# Substitutions in a nanobody designed against arsenate reductase ArsC

The target was bacterial arsenate reductase ArsC: MPDPFRVLFICTANACRSQMAEALLRHMDPARFHAASAGAHPVGFIHPLAIDTMNALGVSTAGQYSKSWSVYENEPVDLVITLCDAAAAEPCPRWGGPAVTVHWPTDDPVAQPGADADRRDFALQTAHRLRDRIRRLIELDVSALPRHELTRRLDAIGLC

The starting nanobody, numbered sequentially rather than by an antibody scheme, was: EVQLVESGGGVVQPGGSLRLSCAASGFTFSKSMMYWYRQAAGIERELIASISPDGSAYYVDSVKGRFTISRDNSENTMYLQMNSLRAEDTGLYYCASRTHEKRGFEVTATEYWGQGTLVTVSS

The two are predicted to dock like this:
């Protein structure tokens, strides 16, 4: 069996979007993928919206925490996925070895106005979009594709 | 041994101000995320603010604009300036830190907590 493909999800706060993405990938294909998340400016906690949304989908966030992307400086990472424009624009740490970096724009459920129920609905819709994108990632033969082709296909997933 | 010691709590009238301090030792303070949590009677401990090593701060909505977190890396001390205090701000205020241990791609964390300092906002 090849070593798991290391995927690092990034958003600014590492509170909601990247935490949900980490949980989803870990849930959907833990044998082939090793999921992690981090933030450019972490808040230090997982937002209750993320926890509640993952619970509603039957997905565990156990063992996850909000942390700085600098923890992964010089760490071998195969794929970096940024989920917010602000994090994609910031100077990122130097990763260990060559990593594919792609951007999957994802609106922040925490920043949505409105009643708690509206915010929860938004978070669930966001989780479904992330799950659909992650399913398409899982369907790729990530270990066999040339790096340029992998990047092209992953960029296309971010447009869905 | 990691030690976090809060101070500066007390009794204050609504609209008043307090400044909390957290003296830290036993870890590399200048490279650590630092946190203030509070716990009101009968509810779970909640994060209210965090500050990164470079001084970047985050606040939950209920305190944003009223509280300011800061740090002095040369003194290994974190602060919380609390202005425009409300009755709902009453509770035990905890200083916290998290240290990370990396094993390859896996990262685990150990959390450290102070004993708490009591803030009472009452007429």
């Amino acid at each position: 069996m090849p070593d798991p493909f290391r995927v690092l999800f990034i958003c600014t706060a590492n509170a909601c979007r990247s935490q949900m993405a980490e949980a989803l990938l870990r849930h959907m294909d833990p044998a082939r993928f090793h999921a992690a998340s981090a933030g450019a400016h972490p808040v230090g906690f997982i937002h209750p919206l993320a926890i509640d949304t993952m619970n509603a989908l039957g997905v565990s966030t156990a063992g996850q925490y909000s942390k700085s992307w600098s923890v992964y400086e010089n760490e071998p990472v195969d794929l970096v996925i940024t989920l917010c424009d602000a994090a994609a624009a910031e100077p990122c740490p130097r990763w260990g070895g060559p990593a594919v970096t792609v951007h999957w724009p994802t609106d922040d459920p925490v920043a949505q106005p409105g009643a708690d129920a509206d915010r929860r609905d938004f978070a669930l819709q966001t989780a479904h979009r992330l799950r659909d994108r992650i399913r398409r990632l899982i369907e790729l033969d990530v270990s066999a594709l040339p790096r340029h082709e992998l990047t092209r296909r992953l960029d296309a997933i971010g447009l869905c | 041994e990691v030690q976090l010691v809060e101070s500066g709590g007390g009794v204050v009238q609504p609209g008043g101000s307090l400044r909390l301090s957290c003296a830290a030792s036993g870890f590399t303070f200048s490279k650590s995320m630092m946190y203030w949590y509070r716990q009101a009677a009968g509810i779970e401990r909640e994060l209210i603010a965090s500050i990164s090593p470079d001084g970047s701060a985050y606040y939950v909505d209920s305190v944003k604009g009223r509280f300011t977190i800061s740090r002095d890396n040369s003194e290994n001390t974190m602060y919380l300036q609390m202005n425009s205090l409300r009755a709902e701000d009453t509770g035990l205020y905890y200083c916290a830190s998290r240290t990370h241990e990396k094993r390859g791609f896996e990262v685990t964390a150990t959390e450290y907590w102070g004993q708490g300092t009591l803030v009472t906002v009452s007429s």

All structures and outcomes were computed predictions, with nothing measured in a laboratory.

## S56Y

With S56Y in CDR2, the nanobody's predicted grip on the target tightened greatly. Ser56 had only grazed target His41, whereas Tyr56 packed against it, and binder Phe105 added a contact with target Ala35. The aromatic ring probably offered the histidine a broad surface that serine could not. This variant became the baseline.

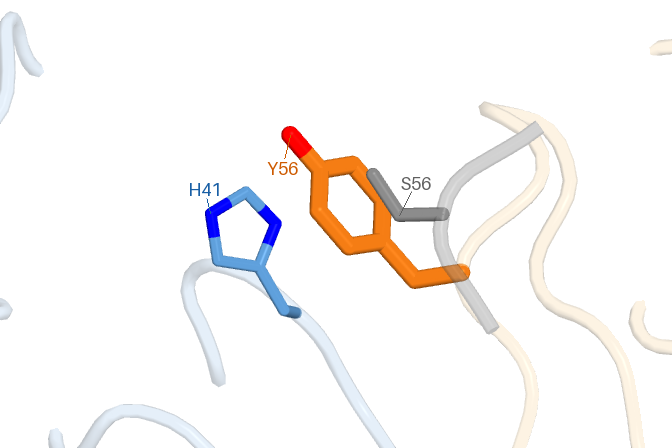
S56Y is shown with the old side chain in gray, the new one in orange and target His41 in blue. Throughout, dashed lines are the polar contacts of just the one model drawn; some don't hold up in repeat predictions, and the text doesn't count them.

## S52Y

The CDR2 variant S52Y was predicted to be a far weaker binder than the baseline and was discarded. Ser52 had rested against target Pro42, but with tyrosine the complex could not be modelled reliably. The ring may have been too large for this spot.

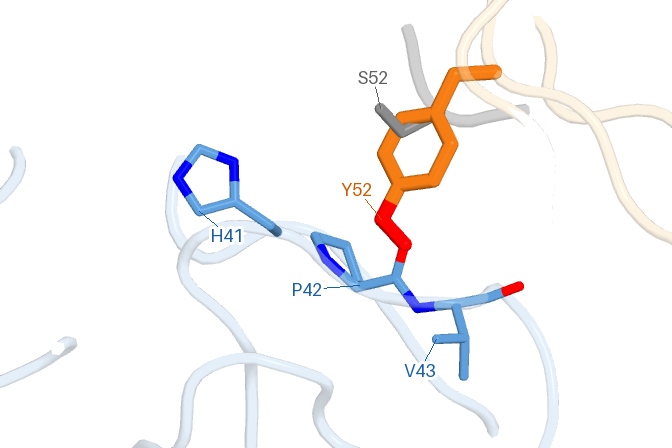
S52Y is shown with target His41, Pro42 and Val43.

## D54E

Put simply, D54E in CDR2 made the modelled binder stick more tightly. Asp54 had lacked a consistent partner, while Glu54 hydrogen-bonded to target Ser68 and Ser70. Its extra methylene probably brought the carboxylate within reach. Binder Pro53 also met Ser68, and binder Tyr56 and His100 gained hydrogen bonds to target His41 and Tyr65, respectively, although His100 left target Lys67. The substitution joined the baseline.

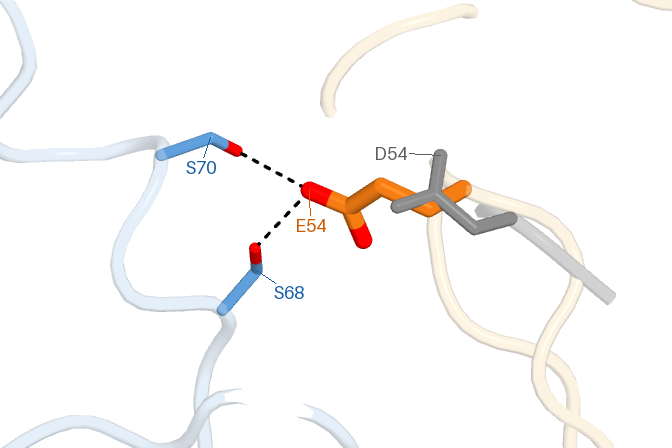
D54E appears beside target Ser68 and Ser70.

## H100I

The computed grip of the CDR3 variant H100I tightened. His100 had touched target Tyr65 and Val71, hydrogen-bonding to the former. Ile100 gave up that bond but packed against both residues and target Lys67, suggesting that nonpolar packing mattered more here. Other contacts shifted too: binder Lys102 reached target Tyr72, while binder Tyr56 lost its hydrogen bond. H100I was carried forward with S56Y and D54E.

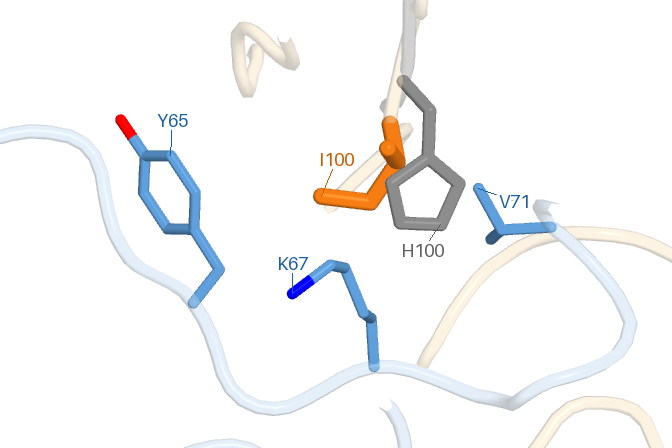
H100I is drawn with target Tyr65, Lys67 and Val71.

## A109M

The CDR3 variant A109M was about equal to the baseline in predicted binding and was not kept. Methionine lay against target Tyr65 as alanine had, while binder Arg98 lost contact with that ring. The longer side chain found no new partner.

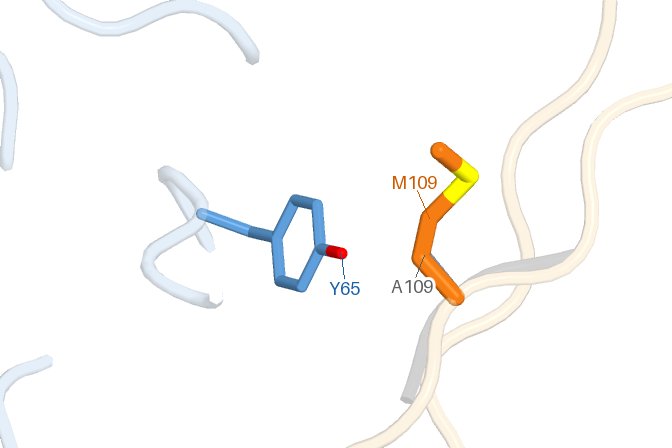
A109M is shown beside target Tyr65.

## E54Y

E54Y in CDR2 made the modelled binder stick far less tightly. Tyr54 found no lasting contact to replace the hydrogen bonds to target Ser68 and Ser70, presumably because its rigid ring could not mimic a flexible carboxylate arm. Binder Met33 and Ser52 also left target Pro42, and binder Ile100 left target Val71. Glu54 stayed.

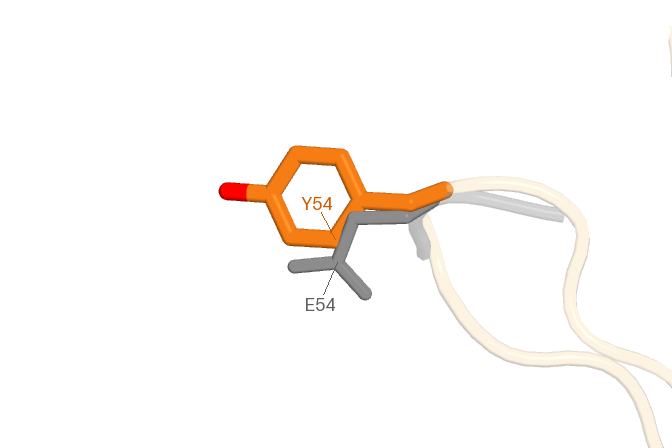
E54Y is shown with the old binder laid onto the new pose and no target residue close enough to draw.

## M33F

The predicted grip loosened with M33F in CDR1. Met33 had touched target Pro42, and Phe33 additionally reached target Val43, Gly44 and Lys67. However, binder Ser52 lost Pro42 and binder Glu54 lost its hydrogen bonds. The ring apparently gained its contacts at the expense of CDR2, and methionine was retained.

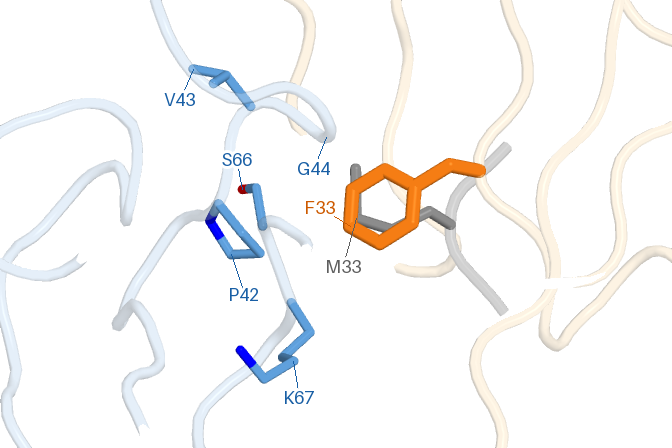
M33F appears with target Pro42, Val43, Gly44, Ser66 and Lys67.

## A109P

The CDR3 variant A109P was computed to be a weaker binder than the baseline and was dropped. Proline still touched target Tyr65, and binder Tyr56 regained its hydrogen bond. Yet binder Arg98 separated from Tyr65, and binder Lys102 from target Val71 and Tyr72. Proline's constrained backbone may have reshaped the loop.

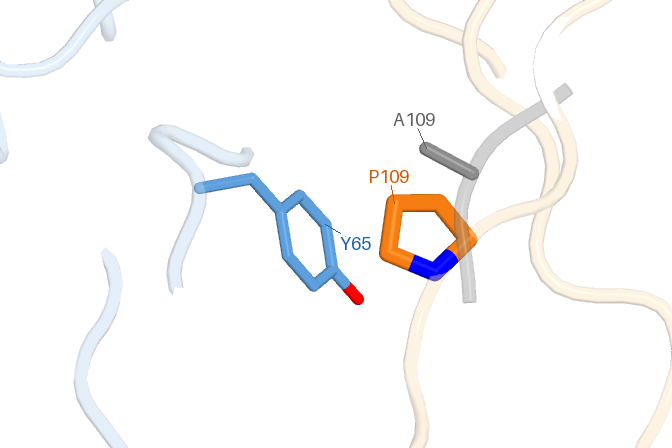
A109P is drawn beside target Tyr65.

## G104S

G104S in CDR3 left the modelled binder sticking much as before. Gly104 had only brushed target Tyr72 and Glu75, and serine merely brushed Glu75, its hydroxyl gaining no bond to the target. The baseline kept glycine.

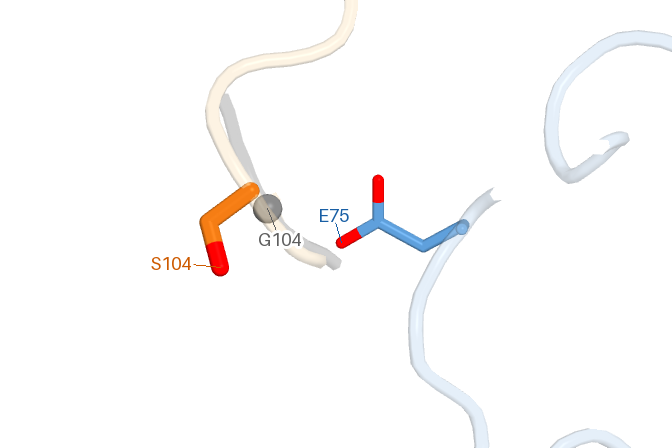
G104S is shown with target Glu75.

## Y56G

The expected grip of the CDR2 variant Y56G loosened. Removing the ring removed the packing against target His41, and glycine made no stable contact instead. This supported the inference that the tyrosine side chain itself contributed, and Tyr56 remained.

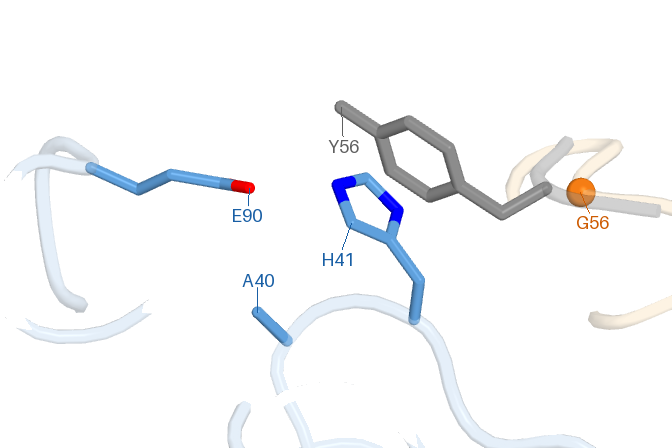
Y56G appears with target Ala40, His41 and Glu90.

## S50K

The CDR2 variant S50K was predicted to bind far more weakly than the baseline and was rejected. Lysine preserved serine's hydrogen bond to the target Val43 backbone and added packing against target Phe45. However, binder Tyr35 lost its hydrogen bond and packing with target Gly44, and binder Met33 lost target Pro42. The long, charged chain probably crowded these neighbours.

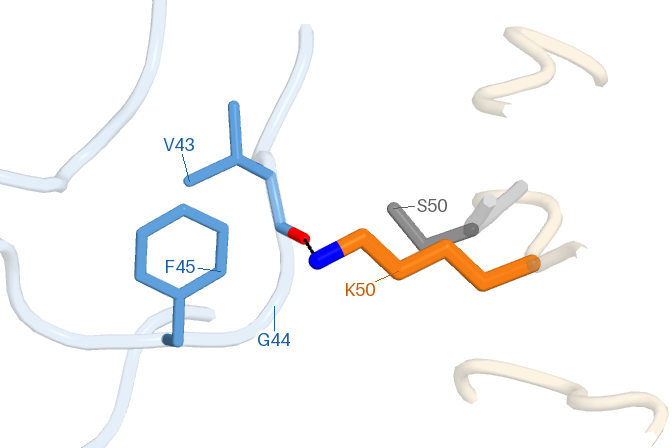
S50K is drawn with target Val43, Gly44 and Phe45.

## S52D

In short, S52D in CDR2 made the modelled binder stick less tightly. Aspartate touched target Pro42 as serine had, but binder Glu54 lost its hydrogen bonds to target Ser68 and Ser70. Repulsion between the nearby carboxylates may have displaced it. Ser52 was retained.

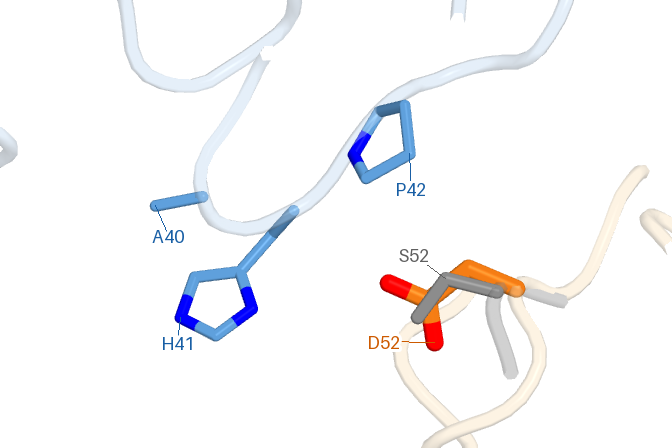
S52D is shown with target Ala40, His41 and Pro42.

## Y56R

With Y56R in CDR2, the computed grip loosened sharply. Arginine maintained the packing against target His41 and added a hydrogen bond to it. Meanwhile, binder Met33 traded target Pro42 for Val43, binder Ser52 lost Pro42, and binder Glu54 lost its bond to target Ser68. A flexible cation seemingly disturbed a region that accommodated the neutral ring. The baseline kept tyrosine.

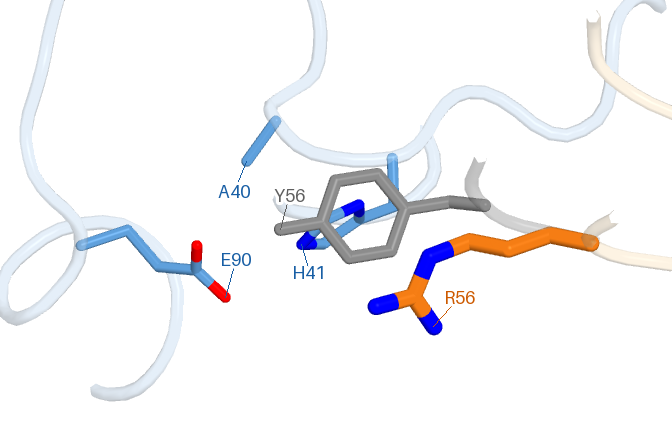
Y56R appears with target Ala40, His41 and Glu90.

## G104N

The CDR3 variant G104N was essentially no different from the baseline in predicted binding. Where glycine had skimmed target Tyr72 and Glu75, asparagine skimmed only Glu75, and its amide formed no bond across the interface. It was not adopted.

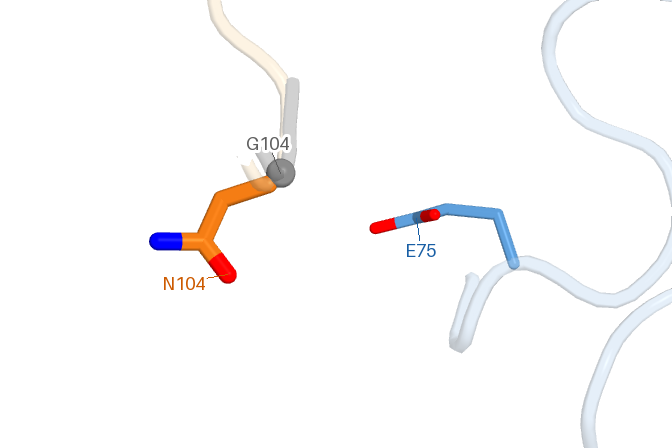
G104N is drawn beside target Glu75.

## A57T

A57T in CDR2 left the modelled binder sticking about as tightly as before. Neither residue engaged the target consistently. Binder Tyr56 recovered its hydrogen bond to target His41 without evident benefit, and alanine stayed.

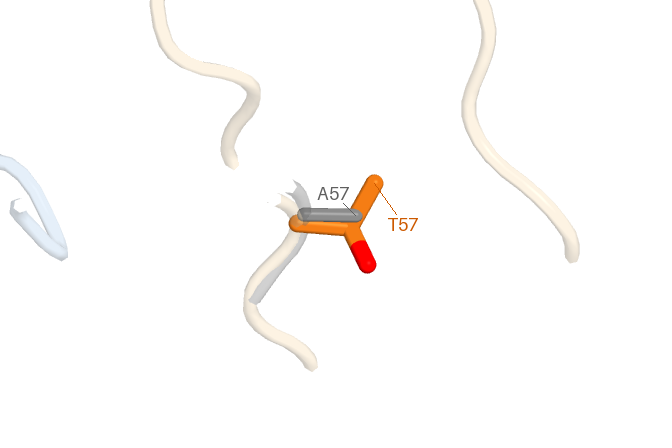
A57T is shown with no target residue near enough to draw.

## G104Y

The predicted grip of the CDR3 variant G104Y neither tightened nor loosened appreciably. Like glycine, tyrosine made only glancing contact with target Glu75, suggesting that side chains here pointed mostly into solvent. The baseline was unchanged.

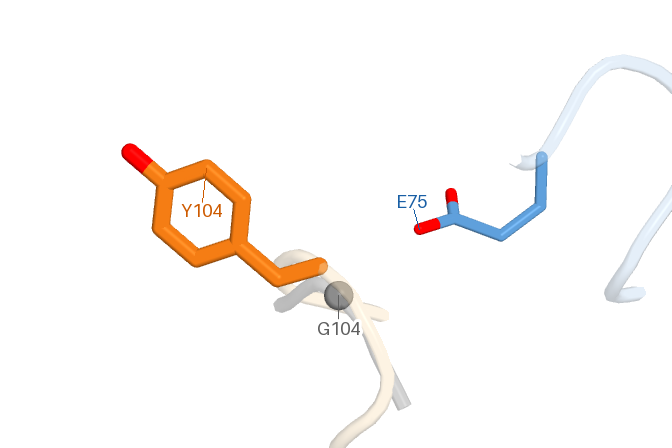
G104Y appears beside target Glu75.

## The final design and what the predictions favored

The best design combined S56Y, D54E and H100I and was predicted to bind far more strongly than the start: EVQLVESGGGVVQPGGSLRLSCAASGFTFSKSMMYWYRQAAGIERELIASISPEGYAYYVDSVKGRFTISRDNSENTMYLQMNSLRAEDTGLYYCASRTIEKRGFEVTATEYWGQGTLVTVSS

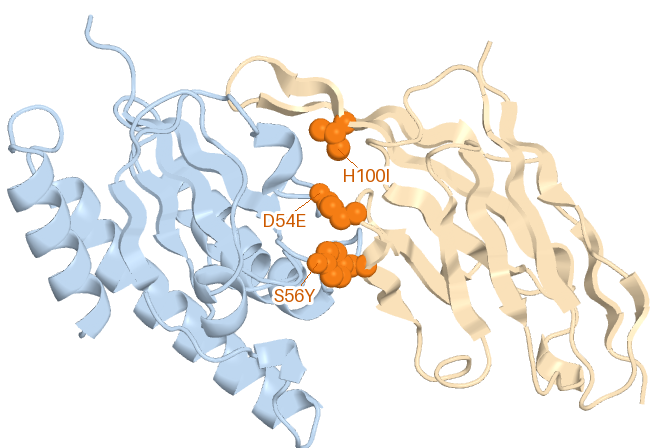
The whole final complex shows the target in pale blue, the binder in pale orange and the substituted side chains as orange spheres.

Along the target loop from His41 to Phe45, the predictions favored an aromatic ring at binder position 56, small neutral serines at 50 and 52, and flexible methionine at 33. Target Ser68 and Ser70 were best served by glutamate at binder position 54, and the target patch of Tyr65, Lys67 and Val71 by nonpolar isoleucine at binder position 100.

Other binder residues supported the confidently modelled interface but were never varied. Tyr35 and Arg98 hydrogen-bonded to the target Gly44 backbone, while binder Leu47 and Tyr58 covered target Phe45. Binder Lys102 formed a salt bridge with target Glu75, and binder Phe105 nestled among target residues including Leu8, Ala36, Tyr72 and Val77.

Within the binder, the predictions disfavored bulk or charge at 50 and 52, aromatic rings at 33 and 54, glycine or arginine at 56, and proline at 109. The substitutions at 57 and 104, like methionine at 109, offered no gain. Overall, they favored side chains that reached new partners while preserving the packing around target Pro42 and the hydrogen bonds to target Ser68 and Ser70.